# Fitting a nanobody to a tail assembly chaperone

How can a binder cover greasy side chains while satisfying the charged and polar groups around them? That is the problem posed by this site on a tail assembly chaperone E/41/14-like protein from Microbacteriaceae, whose helices and loops mix all three. Every structure and binding verdict here comes from computation, with no experiment behind it.

Target sequence: MATVDITPSPRRKPLKVNYGDEQFLLSTRVPLELINAQDSIPRPKVMAGSQKDAYQQQVGIAVIAAFVENVIPEDFRAVLDLNDVAQVFEAWSEASGWGKSPSSDRSGGATKLSSSSNYDEAD

Starting nanobody: EVKLVESGGGLVQPGGSLRLSCAASGSTSSVQSMGWYRQTPGKQRDLVADIFSDGILNYGDSVKGRFTISRDNTKNTVYLQMNSLKPEDTAVYYCYGRYYTPKSYWGQGTQVTVSS

Folding the sequences together gives this model.
């Protein structure tokens, strides 16, 4: 019989959002749906000009839609104006650590190659 | 919202090197990519390089192999190391950031001049 002991990673505190006179709590756990949404948009062969802009817009739409569907509770979603979603996402991103990559913190003056980093030549 | 301040531009001879810095004030946690564009008078801004939030790097064809982009998340700073500079690299270099919420932010630009 094989056994493994896993120490859970530290939990991040939930994010409290004051929205007008109402208060809502958002989990700061990053749902797989956000990661899948970002990865579902294929990178164009030419990552420049209008193809880059279209790609980044599609990723943004997909990630924000997944955020609203999987992080925003139904009672908050019922009153949350679409114009305010960006501010909630920005605050949530900071609280959850969404979008931070550990490998980029170590690149200092050298984009040093760790085995787990970066595209190879295909740039 | 993020404010971007470039530094490190200047005059350099062909074959020389410069290092540009772009310091971001404010949170970059919701930023999809950060990078550099450049513009010569009368032309649109051209992509030079950017780095995505997941660490993936992207370079314009004319600078591949000569320029290197990097990021220091502890200082919220993006760097552009420019080697083997050519007169064609003369431009105003703009730092930019793009949020997932399709909003882009631009620095004020720094002049790079490559001339004898």
């Amino acid at each position: 019989m094989a056994t493994v002991d896993i120490t859970p990673s530290p939990r991040r505190k939930p994010l409290k959002v004051n929205y007008g006179d109402e208060q809502f709590l958002l989990s700061t756990r990053v749902p797989l749906e956000l990661i899948n949404a970002q990865d579902s948009i294929p990178r164009p062969k030419v990552m420049a000009g209008s193809q880059k802009d279209a790609y980044q817009q599609q990723v943004g739409i997909a990630v924000i839609a997944a955020f609203v569907e999987n992080v925003i509770p139904e009672d908050f979603r019922a009153v949350l104006d679409l114009n305010d979603v960006a501010q909630v996402f920005e605050a949530w991103s900071e609280a959850s650590g969404w979008g931070k990559s550990p490998s980029s913190d170590r690149s200092g003056g050298a984009t040093k190659l760790s085995s787990s980093s970066n595209y190879d030549e295909a740039d | 919202e993020v404010k971007l301040v470039e530094s490190g531009g200047g005059l350099v001879q062909p074959g020389g090197s410069l290092r540009l810095s772009c310091a971001a004030s404010g949170s970059t946690s919701s930023v999809q990519s950060m990078g550099w564009y450049r513009q010569t008078p009368g032309k649109q801004r051209d992509l030079v390089a950017d780095i995505f939030s997941d660490g993936i790097l992207n370079y314009g064809d004319s600078v591949k192999g000569r320029f290197t982009i990097s990021r220091d998340n502890t200082k919220n700073t993006v760097y552009l190391q420019m080697n083997s500079l050519k007169p064609e690299d003369t431009a105003v270099y703009y730092c930019y950031g793009r949020y997932y919420t399709p909003k882009s932010y631009w620095g004020q630009g720094t002049q790079v001049t490559v001339s004898s």

Numbering runs sequentially along each chain, without an antibody scheme. Target residues are introduced as such; all others belong to the nanobody, whose binding loops are CDR1, CDR2 and CDR3. Each round mutates the reference, the best design so far.

## Round 1: S27P+F52D

Does S27P+F52D help or harm binding?

Result: It harms predicted binding greatly. In the reference, S27 in CDR1 hydrogen-bonds to target E94, and F52 in CDR2 rests against target M47 and Q56. The variant cannot be placed reliably. Losing the hydroxyl or replacing a ring with a charge could each be responsible.

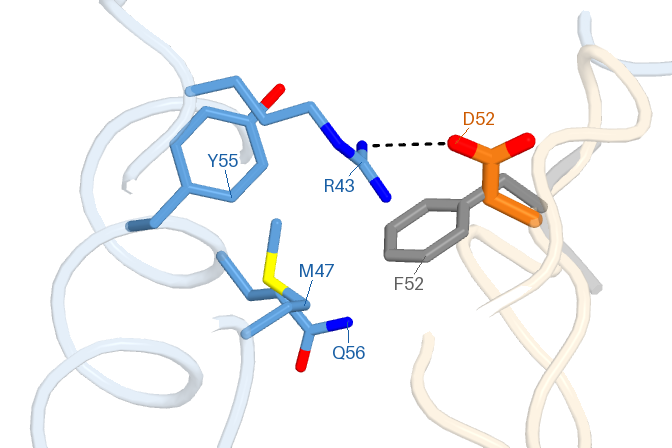
F52D beside target M47, Y55 and Q56, with the old side chain gray, the new one orange and target residues blue. These views use one predicted model apiece and draw its polar contacts as dashes; some don't hold up in repeat predictions, and the text doesn't count them.

## Round 2: S53P+G55N

Which way does affinity move with S53P+G55N?

Result: Downward, the prediction says. S53 lies against target G99, which proline only grazes, and N55 adds faint contact with target S101 and A110. Both mutations restrict the backbone, so they may distort the CDR2 turn.

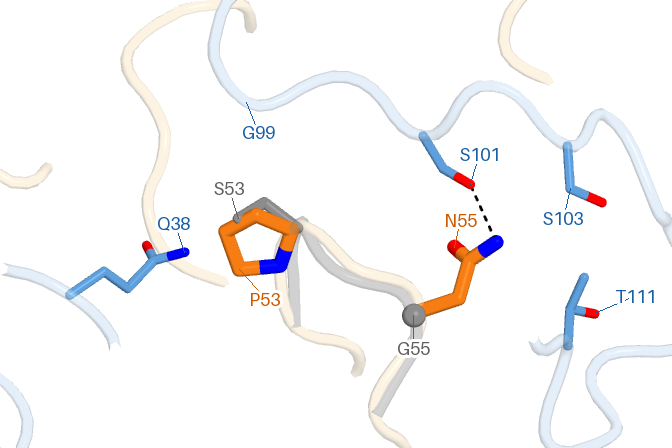
S53P+G55N with target Q38, G99 and S101.

## Round 3: S29F+I56F

Is the nanobody a worse binder after S29F+I56F?

Result: No, it is predicted to bind better and becomes the reference. In CDR2, F56 keeps isoleucine's contact with target R43 and trades target Y119 for M47; arginine and methionine both make good partners for a ring. In CDR1, F29 gives up a hydrogen bond to target E94 and only brushes the surface. The pose shifts, letting T101 and K103 bond with target E90, so the gain may be partly indirect.

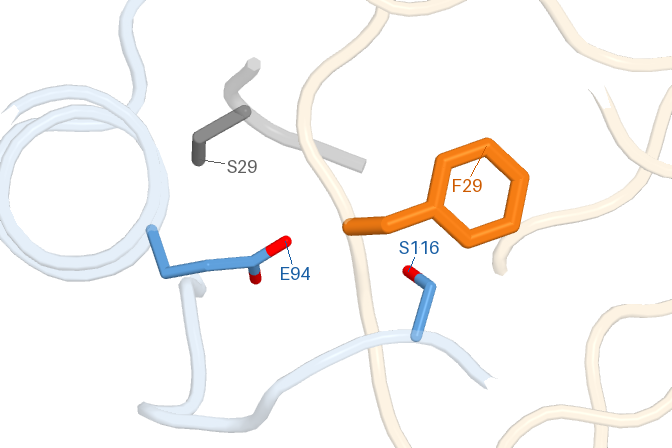
S29F near target E94 and S116, with the old binder laid onto the new pose.

## Round 4: F29S+F52W

If the reference acquires F29S+F52W, where does binding go?

Result: Most likely far downward. W52 reaches beyond target Q56 to M47, K52 and Y55, while S29 hardly engages. However, Q32 leaves target V59 and K103 loses its salt bridge to target E90. The larger ring may displace other loops, though the reversion could also matter.

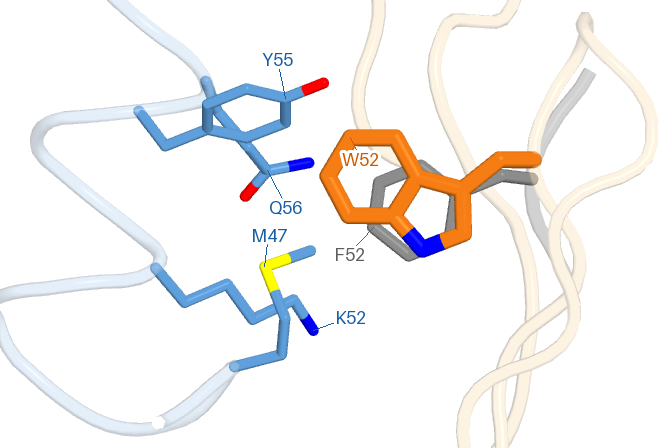
F52W among target M47, K52, Y55 and Q56.

## Round 5: F29L+S104F

Is F29L+S104F a help or a hindrance?

Result: A severe hindrance to modelled binding. F29 only skims target E94 and K100, and S104 in CDR3 has no steady partner. No dependable pose emerges, and those sparse contacts do not explain why.

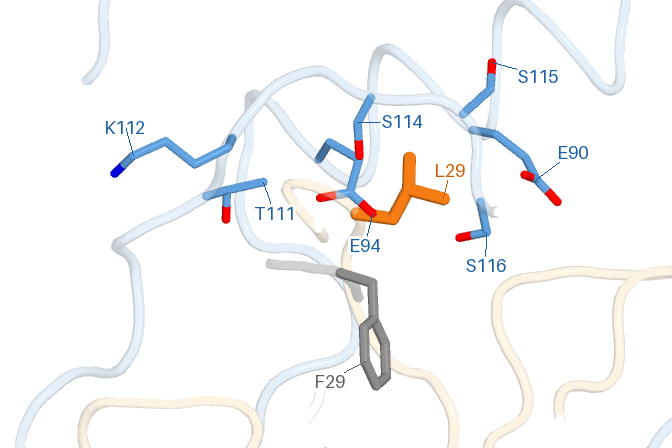
F29L, laid onto the earlier pose, near target E90 and E94.

## Round 6: R98N+K103S

In which direction does R98N+K103S take affinity?

Result: Computed affinity falls. CDR3 loses the salt bridges from R98 to target D53 and from K103 to target E90, although N98 still touches target Q56. Neutral side chains probably complement these acids less well.

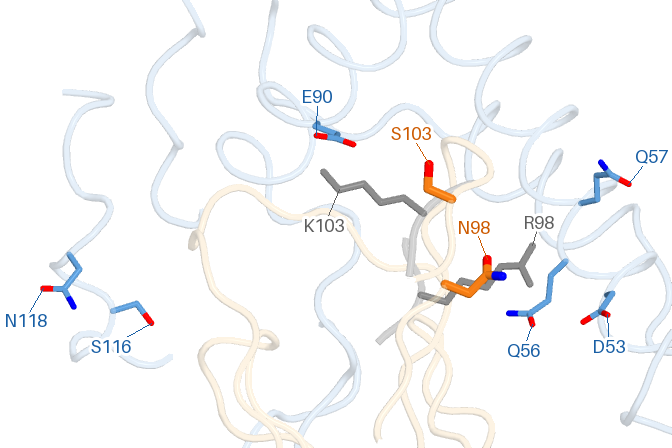
R98N+K103S with target D53, Q56 and E90.

## Round 7: Q32H+R98A

Does Q32H+R98A leave a weaker binder than the reference?

Result: Yes, far weaker by prediction. Q32 in CDR1 hydrogen-bonds to both the backbone and side chain of target Q56. Histidine sits against target Y55 and V59 without those bonds, while A98 loses the bridge to target D53. Either loss could contribute.

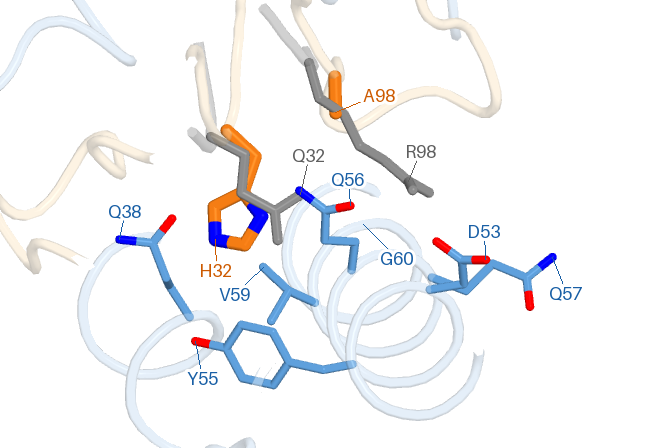
Q32H+R98A around target D53, Y55, Q56 and V59.

## Round 8: S30V+Y100N

Suppose the reference takes on S30V+Y100N: how does binding respond?

Result: It is expected to drop steeply, and no trustworthy pose is found. S30 makes only glancing contacts, but Y100 in CDR3 nestles among target V59, G60, V63, F89 and W98 and hydrogen-bonds to target Q38. Small, polar asparagine probably cannot fill that hydrophobic pocket.

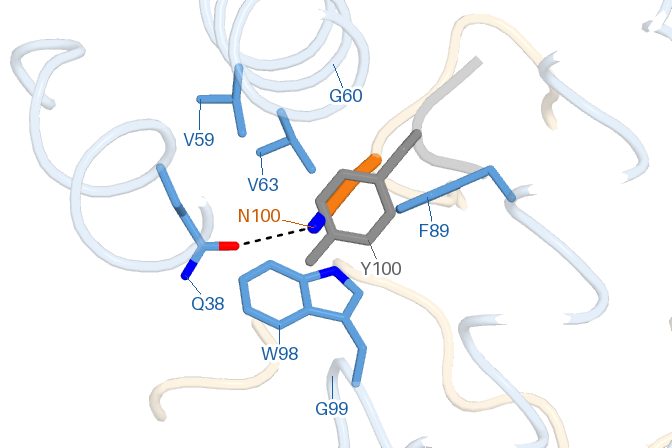
Y100N with target Q38, V59, V63, F89 and W98.

## Round 9: R98F+T101F

Does binding gain or suffer from R98F+T101F?

Result: It suffers in the model. F101 finds hydrophobic company in target I64, V85, A86 and F89 but forfeits threonine's hydrogen bond to target E90. The salt bridges to target D53 and E90 also go, and the added packing apparently fails to compensate.

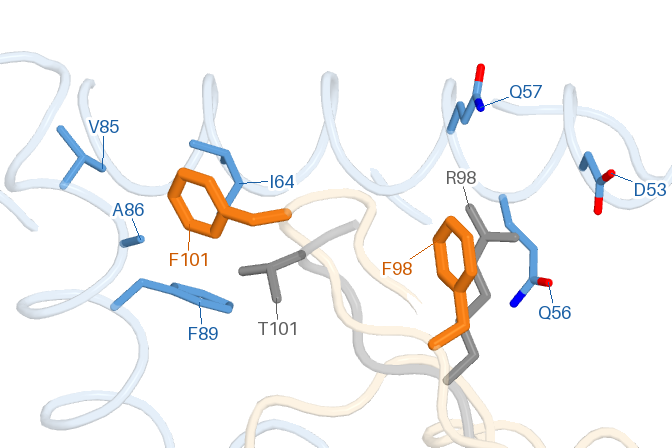
R98F+T101F with target D53, Q56, I64, A86 and F89.

## Round 10: V31I+M34I

Where does affinity head with V31I+M34I?

Result: Upward, as computed, making this the reference. Like their predecessors, I31 only grazes target G99 and I34 has no steady target contact. They may instead adjust how CDR1 sits: in the shifted pose, F29 settles against target S93 and framework R71 hydrogen-bonds to target S101.

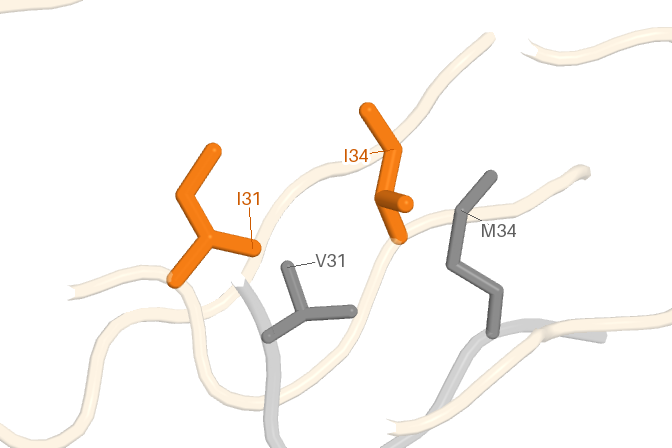
V31I+M34I, with no target residue close enough to draw.

## Round 11: F29S+Q32N

Is binding poorer after F29S+Q32N?

Result: Yes, predicted binding is much poorer. F29 now lies across target S93, E94, G97 and K100; serine hydrogen-bonds to target E94 but covers less. N32, a carbon shorter than glutamine, still bonds to the side chain of target Q56 but misses its backbone and target V59. Lost reach at either position is a plausible cause.

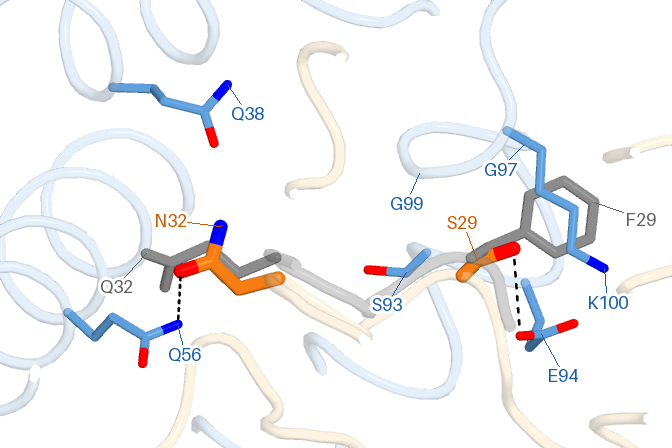
F29S+Q32N with target Q56, S93, E94, G97 and K100.

## Round 12: R98I+Y100F

Were the reference given R98I+Y100F, which way would binding move?

Result: Downward, the model suggests. F100 keeps the pocket contacts but lacks the hydroxyl that bonds to target Q38, and I98 cannot pair with target D53. K103 also loses target E90, so the cost seems to lie in polar interactions.

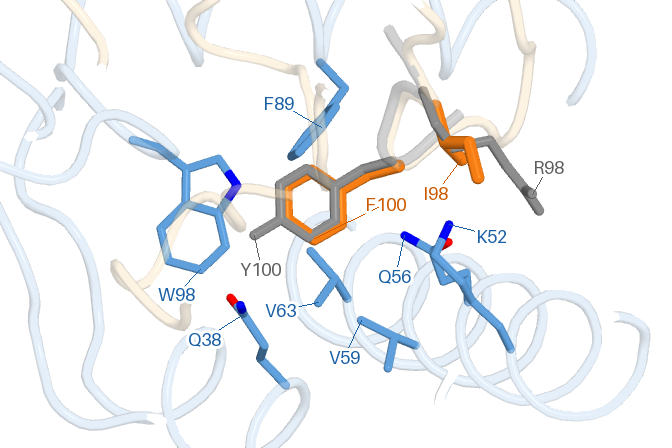
R98I+Y100F with target Q38, Q56, V59, F89 and W98.

## Round 13: S33T+R98Y

Does S33T+R98Y help or hurt?

Result: It hurts computed binding. T33 preserves serine's hydrogen bond to target Q56, and Y98 still leans on that glutamine but loses the bridge to target D53. Q32 loses a hydrogen bond to the same glutamine and F52 slips off it, suggesting a disturbed fit there.

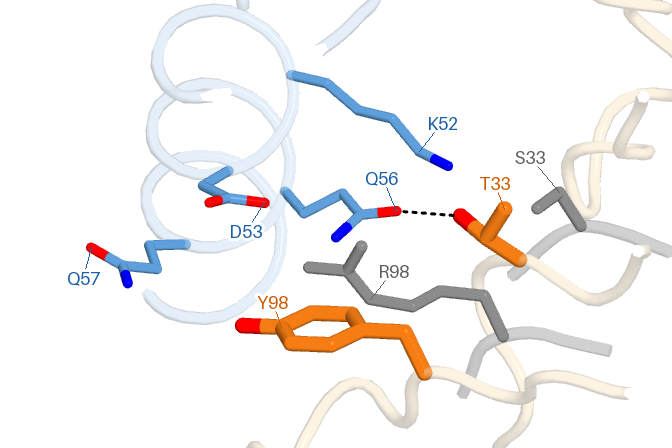
S33T+R98Y beside target K52, D53 and Q56.

## Round 14: D54N+T101N

Which way does D54N+T101N push affinity?

Result: Sharply downward in the prediction, which yields no reliable pose. D54 in CDR2 pairs with target R43, despite sitting near the like charge of target D39. T101 touches target A86 and hydrogen-bonds to target E90. Asparagine removes the charge at one site and may fit poorly at the other.

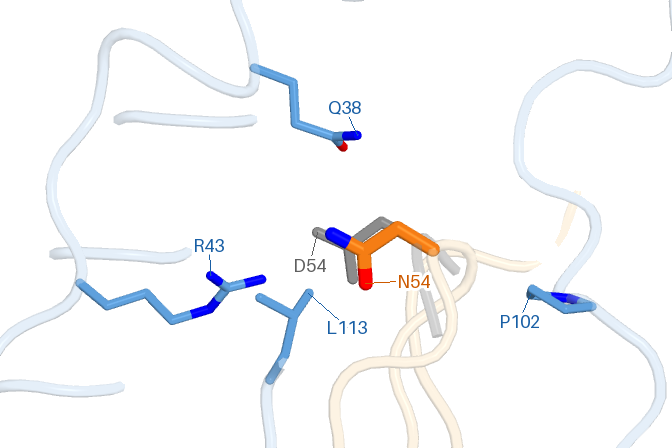
D54N, laid onto the earlier pose, near target Q38 and R43.

## Round 15: D54P+R98Y

Does D54P+R98Y bind less well than the reference?

Result: Yes, far less well as modelled. P54 gains a backbone hydrogen bond to target S101, but the salt bridges to target R43, D53 and E90 all disappear. New hydrogen bonds from S53 apparently cannot make up for the lost charge pairing.

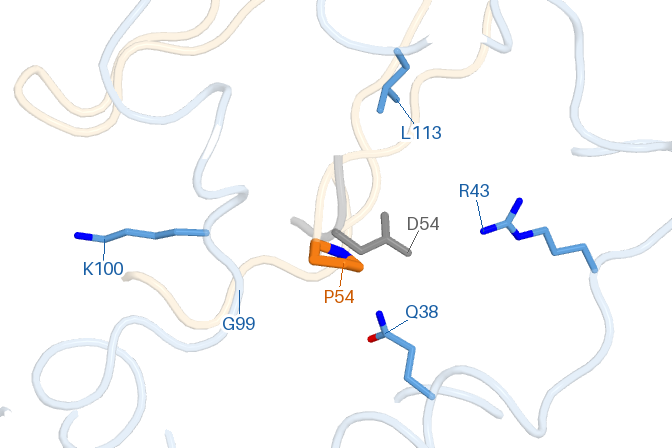
D54P near target Q38, R43 and G99.

## Round 16: R98Y+Y99K

If the reference picks up R98Y+Y99K, what happens to binding?

Result: It is expected to rise, and the variant becomes the reference. Y99 only brushes target E90, whereas K99 lies against it and forms a salt bridge. Y98 gives up target D53 but stays on target Q56. In the shifted pose, S30 hydrogen-bonds to target E90, and the I31 backbone bonds to that of target G99. Since R98Y accompanies losses with other partners, lysine is the likelier contributor, though neither is tested alone.

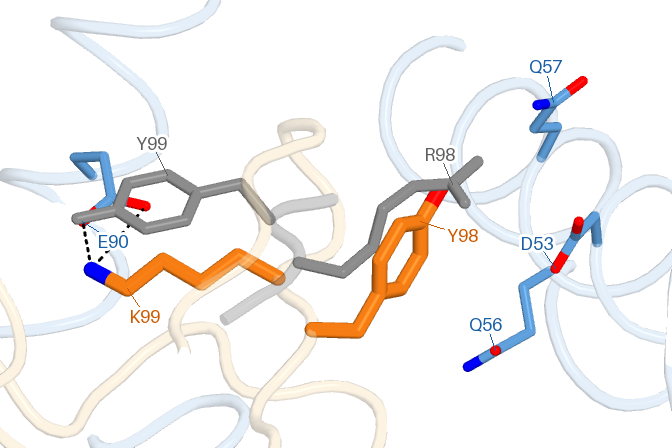
R98Y+Y99K with target D53, Q56 and E90.

## The design with S29F+V31I+M34I+I56F+R98Y+Y99K

This is the best design overall, with a confidently modelled interface and predicted binding far better than the start.

Final sequence: EVKLVESGGGLVQPGGSLRLSCAASGSTFSIQSIGWYRQTPGKQRDLVADIFSDGFLNYGDSVKGRFTISRDNTKNTVYLQMNSLKPEDTAVYYCYGYKYTPKSYWGQGTQVTVSS

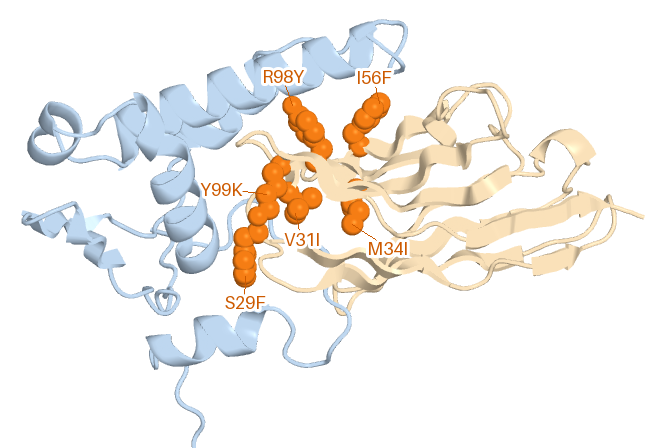
The whole final complex, with the target pale blue, the binder pale orange and side chains that differ from the start as orange spheres.

## What does this target want?

The predictions favor an aromatic anchor surrounded by well-matched polar groups, although paired mutations leave individual roles inferred. Y100 fills the hydrophobic pocket while its hydroxyl reaches target Q38. Around target Q56, they favor glutamine's reach at 32, a small hydroxyl at 33 and phenylalanine at 52.

Further out, the favored design places rings at 29 and 56, an acid at 54 facing target R43, and K99 and T101 facing target E90. Isoleucines at 31 and 34 may help indirectly. D50 pairs with target K52, but is never varied.

The predictions argue against shrinking the side chains at 29, 32 or 100, putting proline at the loop positions tried, and removing salt bridges without a replacement. They also warn against bulk for its own sake: W52 and F101 each touch more of the target, yet both belong to designs expected to bind worse.